Side-chain replacements in a minibinder against a DUF2993 protein

Our target was a DUF2993 domain-containing protein from Actinomycetes, possibly a single domain of it. The site consisted mostly of β-strands, which offered backbone for pairing and a mix of hydrophobic and charged side chains.

Target sequence: MTASTLTLEGVRYNGFALKEVDGEQVRTMHFTVDTLRIGDLVQRGGLTGDDSVRVAARPGSVSTITEGPIELYTRKLTGTLNVAGYPLVPMELSPESLLIPDLDLGFLELPKLTFTDAVVRNVELDGGKLFIPGANIAPE

Starting binder, 91 residues: GWILKIELGDKVLAEKPLPEPPKSYTADFIDATHKKGKKNTAKIVSGGEIIIEAEYYADEDDDDNTLSIVLEDTDTGEKLVAPLFFEDYSD

Predicted structure:
């Protein structure tokens, strides 16, 4: 998934989780989030690299996942962390990153994180209500 | 022609024939819930009307629990499979 902006509201980090994909265990970062707001959503939904499909929201729109909690199991998140409303800190978060511990810090809630030019490689997203305005499904 | 579908894993939950195809499909919006262990809904809305709608149960233990929007070309059998709740895993 890519987004011009990605905002996570009510974010908690829950350590690593193993998720099964095609019979293999994949290590992910587990986040619990109350609300996601996704500017200019583009999802590349392919079960294989050869059969590319794109789901894109209307340009200039915000897609949402509401009615949390939302469980995110993410292999990698890259983007520029916004500080005081400005995109200032380039980030790359993964289970292989030295910045990301295998610790459940779910007792600590961040009210809001925003990333500019976000790329998220989710293995699984569960919970909530997804809304995609102007959704276009096309071959890539 | 084309068929618009909502699938859970390999299971077709709902389908609707489309008129002669564009190479893509655009809706006014897509709206879906996906909560494991609960009853969920998915719908595609266009022209102020529900074009396709499904109810489904997302099993807590099912490894084939991916909700997808599918466009199938009935002349060639080609499918465009668009997962809504991400399985962005590639080698």
């Amino acid at each position: 998934m890519t987004a011009s902006t990605l905002t996570l509201e009510g974010v908690r980090y829950n350590g690593f989780a193993l998720k099964e994909v095609d019979g293999e265990q994949v290590r992910t970062m587990h986040f619990t989030v109350d609300t996601l707001r996704i500017g200019d959503l583009v999802q590349r939904g392919g079960l294989t690299g050869d059969d590319s499909v794109r789901v894109a929201a209307r340009p200039g729109s915000v897609s949402t996942i509401t009615e949390g909690p939302i469980e995110l199991y993410t292999r990698k998140l890259t983007g520029t962390l916004n500080v005081a409303g400005y995109p200032l800190v380039p980030m790359e978060l993964s289970p292989e990153s030295l910045l990301i511990p295998d610790l459940d810090l779910g007792f600590l809630e961040l009210p809001k994180l925003t990333f500019t030019d976000a790329v998220v490689r989710n293995v699984e997203l569960d919970g909530g209500k997804l809304f995609i305005p102007g959704a276009n499904i096309a071959p890539e | 022609g084309w068929i618009l579908k909502i699938e859970l894993g390999d299971k077709v939950l709902a389908e609707k024939p489309l008129p002669e195809p564009p190479k893509s499909y655009t809706a006014d919006f897509i709206d879906a819930t996906h909560k494991k262990g609960k009853k969920n809904t998915a719908k595609i809305v266009s022209g102020g009307e529900i074009i396709i709608e499904a109810e489904y149960y997302a099993d807590e233990d099912d490894d084939d629990n991916t909700l997808s929007i599918v466009l199938e070309d009935t002349d060639t059998g080609e499918k465009l499979v668009a997962p809504l709740f991400f399985e962005d895993y590639s080698d």

All structures and outcomes here were predicted computationally, and none was checked by experiment. Each variant was made from, and compared with, the parent, meaning the best design so far. Replacements always refer to the binder.

1. We began with Phe29→Ile + Lys35→Glu. Phe29, in binder strand 3, lay against target Phe131, and loop residue Lys35 against target Gly127. The calculation disfavored the pair. Both contacts survived, but binder His34 and Lys36 lost hydrogen bonds to target Asp126, perhaps because the new glutamate repelled that acid.

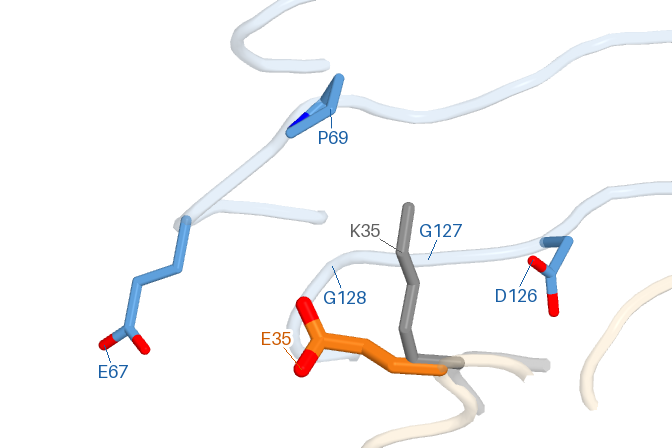
Lys35→Glu near target Asp126 and Gly127, with the old side chain gray, the new one orange and target residues blue. Dashes in these pictures mark polar contacts in a single prediction; only those that persist from model to model count as bonds in the text.

2. Tyr89→Ala removed a loop ring that rested on target Val21. This was predicted to be neutral, and the parent stayed. Alanine only grazed target Gly46, so the ring's contact seemed dispensable.

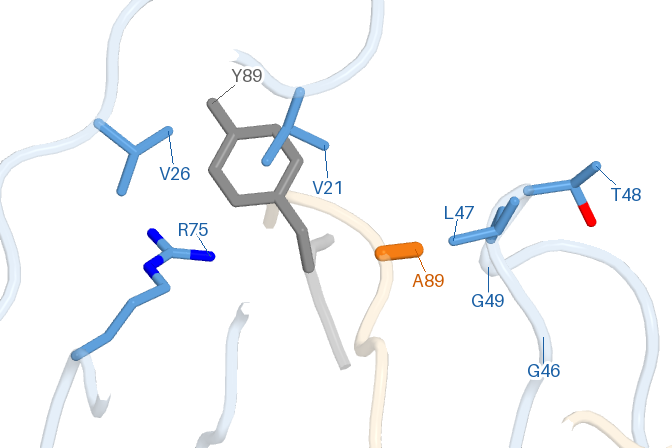
Tyr89→Ala, with target Val21 and Gly46.

3. Next came His34→Asp + Phe85→Glu. His34, in strand 3, hydrogen-bonded to target Asp126 and Gly127, while loop residue Phe85 sat against target Leu125 and Leu130. The variant was strongly disfavored, and no reliable pose emerged. Placing one acid beside another, or a charge against leucines, could each have been responsible.

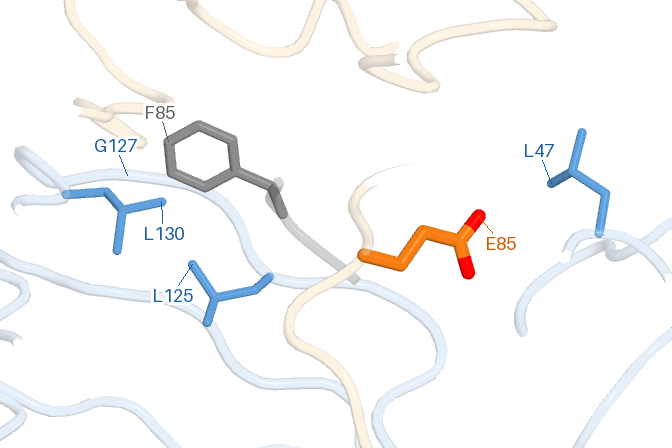
Phe85→Glu laid onto the parent's pose, with target Leu125 and Leu130.

4. Asp31→His replaced a strand 3 residue salt-bridged to target Lys129. The calculation was indifferent, and aspartate stayed. Histidine leaned on target Lys129 and Phe131, which may have offset the lost charge pair.

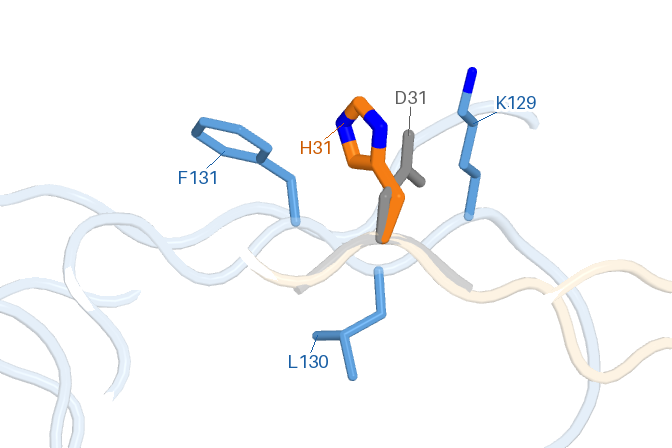
Asp31→His, with target Lys129 and Phe131.

5. In Lys23→Ile + Ile69→His, the original loop lysine brushed target Ala138 and Pro139, and the strand 6 isoleucine met target Ile137. The pair was predicted to be highly deleterious. Histidine still reached Ile137, so contacts explained little. A polar ring may have suited that hydrophobic neighbor poorly, though neither replacement was tested alone.

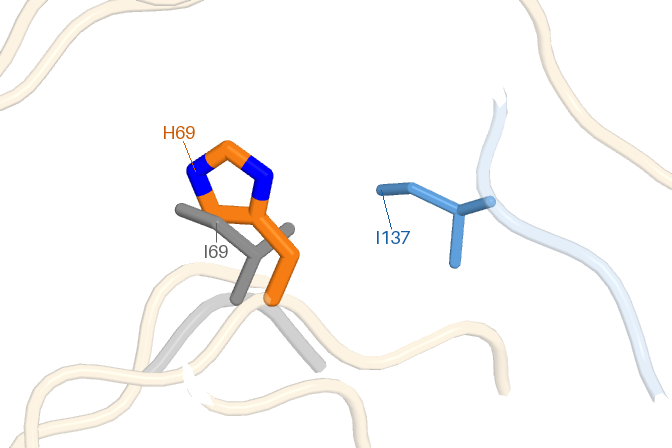
Ile69→His beside target Ile137.

6. Ala82→Ile enlarged a strand 7 residue touching target Val53. The calculation favored it, and it became the parent. Isoleucine reached target Gln43, Val53, Arg54 and Val55, and binder Val81 gained a backbone hydrogen bond with target Gly46. The larger side chain probably filled space that alanine had left empty.

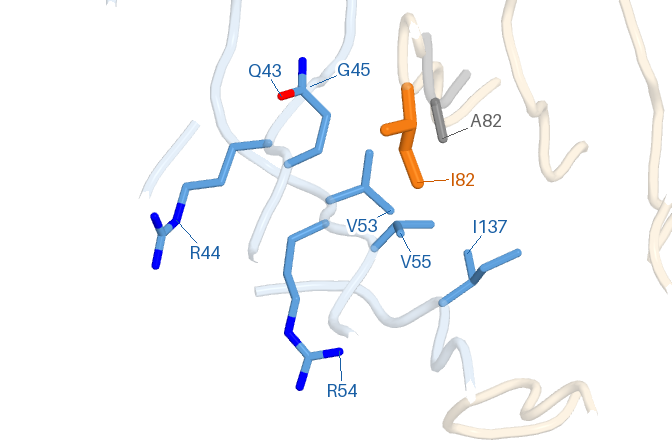
Ala82→Ile, with target Gln43, Val53, Arg54 and Val55.

7. Phe29→Glu put an acid where a ring had met target Phe131. The prediction was unfavorable. Glutamate still touched Phe131, but binder Asp31 lost its salt bridge to target Lys129. A carboxylate was presumably a poorer partner for the aromatic surface.

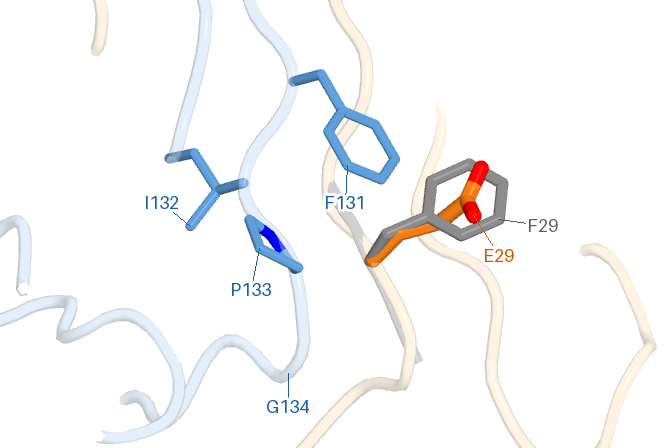
Phe29→Glu beside target Phe131.

8. Lys23→Phe + Ile30→Tyr introduced two rings. Lys23 skimmed target Ala138 and Pro139; Ile30, in strand 3, paired with the backbone of target Ile132 and touched Ala135. The calculation heavily disfavored this variant. Tyrosine met target Phe131 instead, and backbone pairing with target Ile132 and Gly134 disappeared. Its bulk may have displaced the strand, although Phe23 could have contributed.

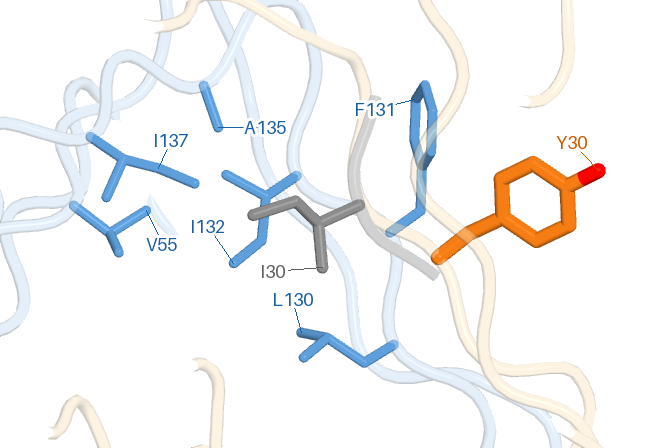
Ile30→Tyr, with target Phe131, Ile132 and Ala135.

9. Asp31→Glu + Glu87→Pro altered two residues salt-bridged to the target, at Lys129 and Arg121 respectively. Loop residue Glu87 also hydrogen-bonded to target Asn122. Predicted to be beneficial, both replacements were carried forward. Glu31 kept its bridge and added packing against Lys129, the Pro87 backbone bonded to target Gln43, and binder Phe86 gained target Met1 and Ile38. Longer reach or a stiffer loop might have helped, but the credit could not be divided.

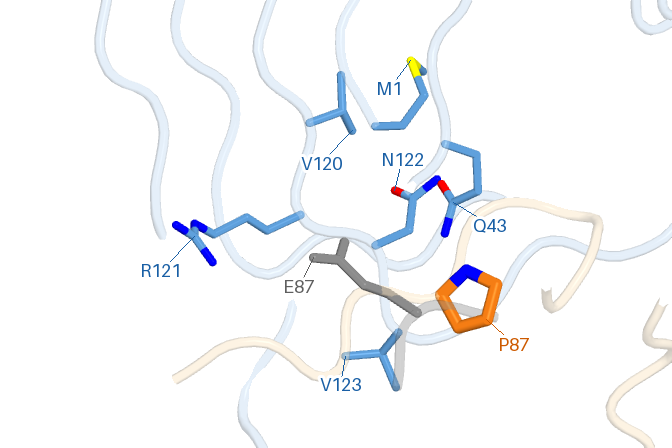
Glu87→Pro, with target Gln43, Arg121 and Asn122.

10. Asp91→Asn changed the binder's terminal residue, which had no lasting target contact. The computed effect was neutral. Asparagine hydrogen-bonded to target Arg75, probably worth little on a mobile tail, and was not kept.

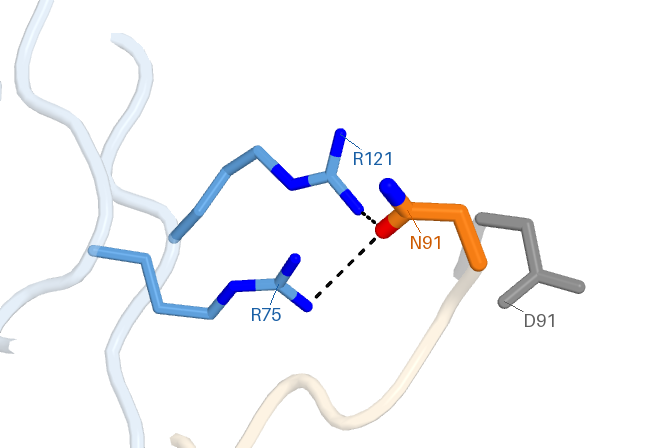
Asp91→Asn, with target Arg75 and Arg121.

11. Val81→Ala trimmed a strand 7 residue whose backbone paired with target Gly46. The calculation saw little difference, so valine stayed. The bond persisted, as we might expect when it involved no side-chain atoms.

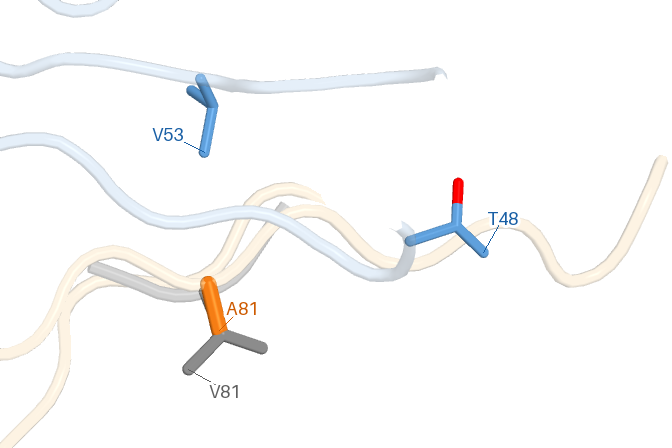
Val81→Ala, with target Thr48 and Val53.

12. Ala27→Ser + Phe29→Tyr added two hydroxyls to strand 3, where Ala27 paired with target Ala135 and Phe29 met target Phe131. The combination was predicted to be neutral and was set aside. Both contacts remained, and serine added a hydrogen bond to the Ala135 backbone, perhaps merely replacing one to water.

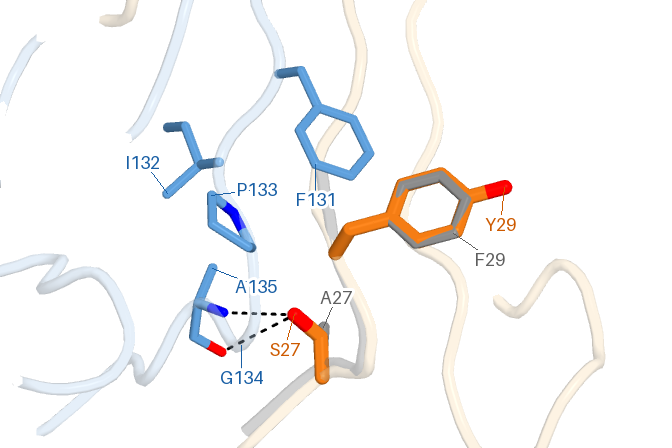
Ala27→Ser + Phe29→Tyr, with target Phe131 and Ala135.

13. Ile30→Glu placed a charge at the position that paired with target Ile132 and touched Ala135. It was predicted to be severely deleterious. Like tyrosine, glutamate met target Phe131, and backbone pairing with target Ile132 and Gly134 was lost. Position 30 thus mattered by itself, probably because a compact hydrophobic side chain seated the strand.

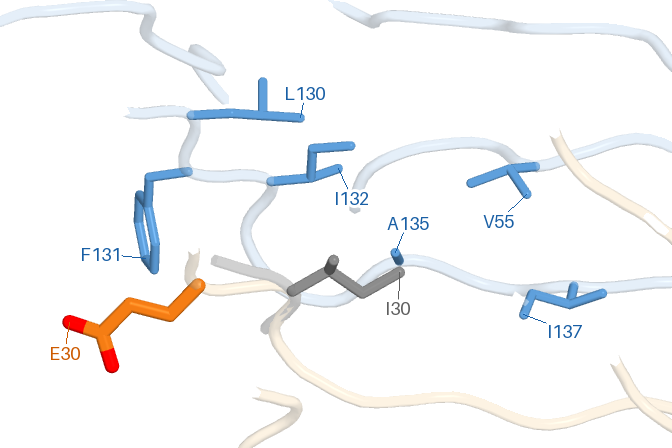
Ile30→Glu, with target Phe131, Ile132 and Ala135.

14. Phe29→Tyr, now alone, modified the ring facing target Phe131. The calculation neither favored nor disfavored it, and the parent stood. Tyrosine preserved the contact, suggesting that either aromatic ring served.

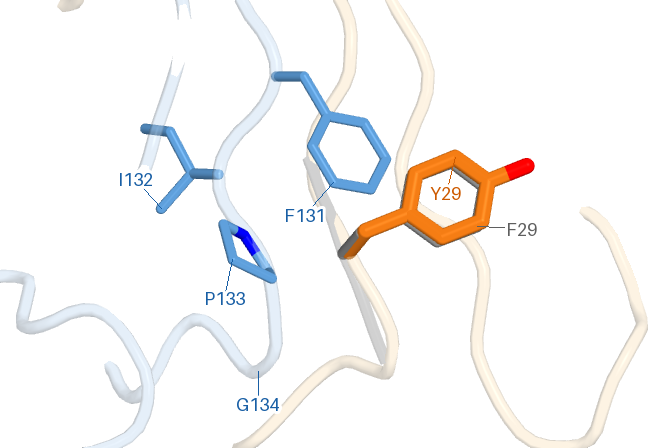
Phe29→Tyr beside target Phe131.

15. Leu80→Met exchanged a strand 7 side chain resting on target Val53. The prediction hardly moved, and leucine remained. Methionine made the same contact, plausibly because of its similar size and hydrophobicity.

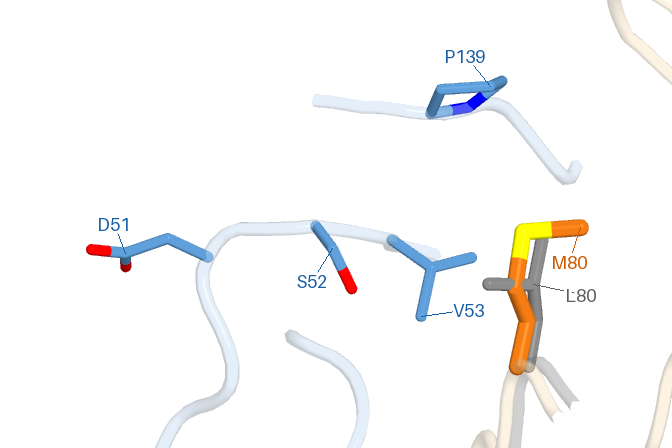
Leu80→Met, with target Val53 and Pro139.

16. Asp63→Met changed a loop residue with no consistent target partner. This was disfavored by the calculation. Methionine reached target Asp126, while binder Lys36 lost its hydrogen bond there and its salt bridge to target Glu124. The new contact apparently displaced more useful polar ones.

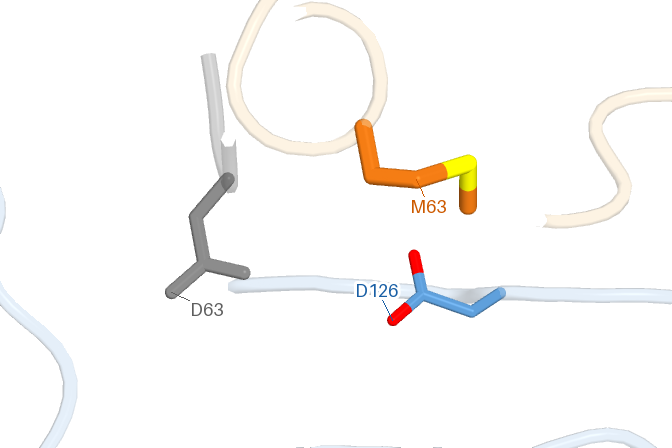
Asp63→Met near target Asp126, with the parent laid onto the variant's pose.

17. Ile82→Arg put a long, charged side chain where isoleucine touched target Val53, Arg54, Val55 and Ile137. It was predicted to be neutral and was not adopted. Arginine still met both valines and bonded to the backbone of target Arg44 and Gly45, though binder Val81 lost its pairing. Its aliphatic stem probably supplied the packing that alanine had lacked.

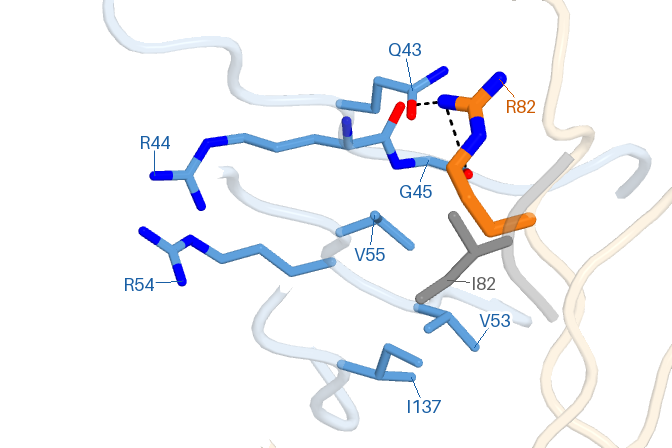
Ile82→Arg, with target Arg44, Gly45, Val53 and Val55.

The best design overall was variant 9, carrying Asp31→Glu + Ala82→Ile + Glu87→Pro. The calculation favored it over the start and modelled its interface with confidence.

Final sequence: GWILKIELGDKVLAEKPLPEPPKSYTADFIEATHKKGKKNTAKIVSGGEIIIEAEYYADEDDDDNTLSIVLEDTDTGEKLVIPLFFPDYSD

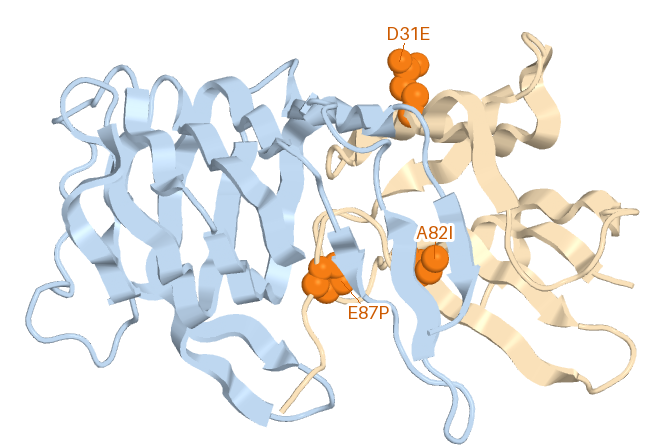
The final complex, with the target pale blue, the binder pale orange and side chains differing from the start as orange spheres.

So what did this target want? The predictions favored keeping binder strand 3 paired with the target backbone from Gly127 to Ile137, with a compact hydrophobic residue at binder position 30 and an aromatic ring at 29. On strand 7, they favored a side chain at 82 large enough to reach target Val53 and Val55. Binder Glu31 and Pro87 were favored together, in a design where Phe85 and Phe86 covered target Leu125 and Leu130. Binder positions 80, 81, 89 and 91 tolerated the replacements tried.

The predictions argued against glutamate at binder positions 29 or 30, and against disturbing the bonds from binder Lys36 to target Glu124 and Asp126. Acids at binder positions 34 and 85, tyrosine at 30 and histidine at 69 were also suspect, though only on evidence from paired replacements. An extra hydrogen bond did not by itself ensure a predicted benefit.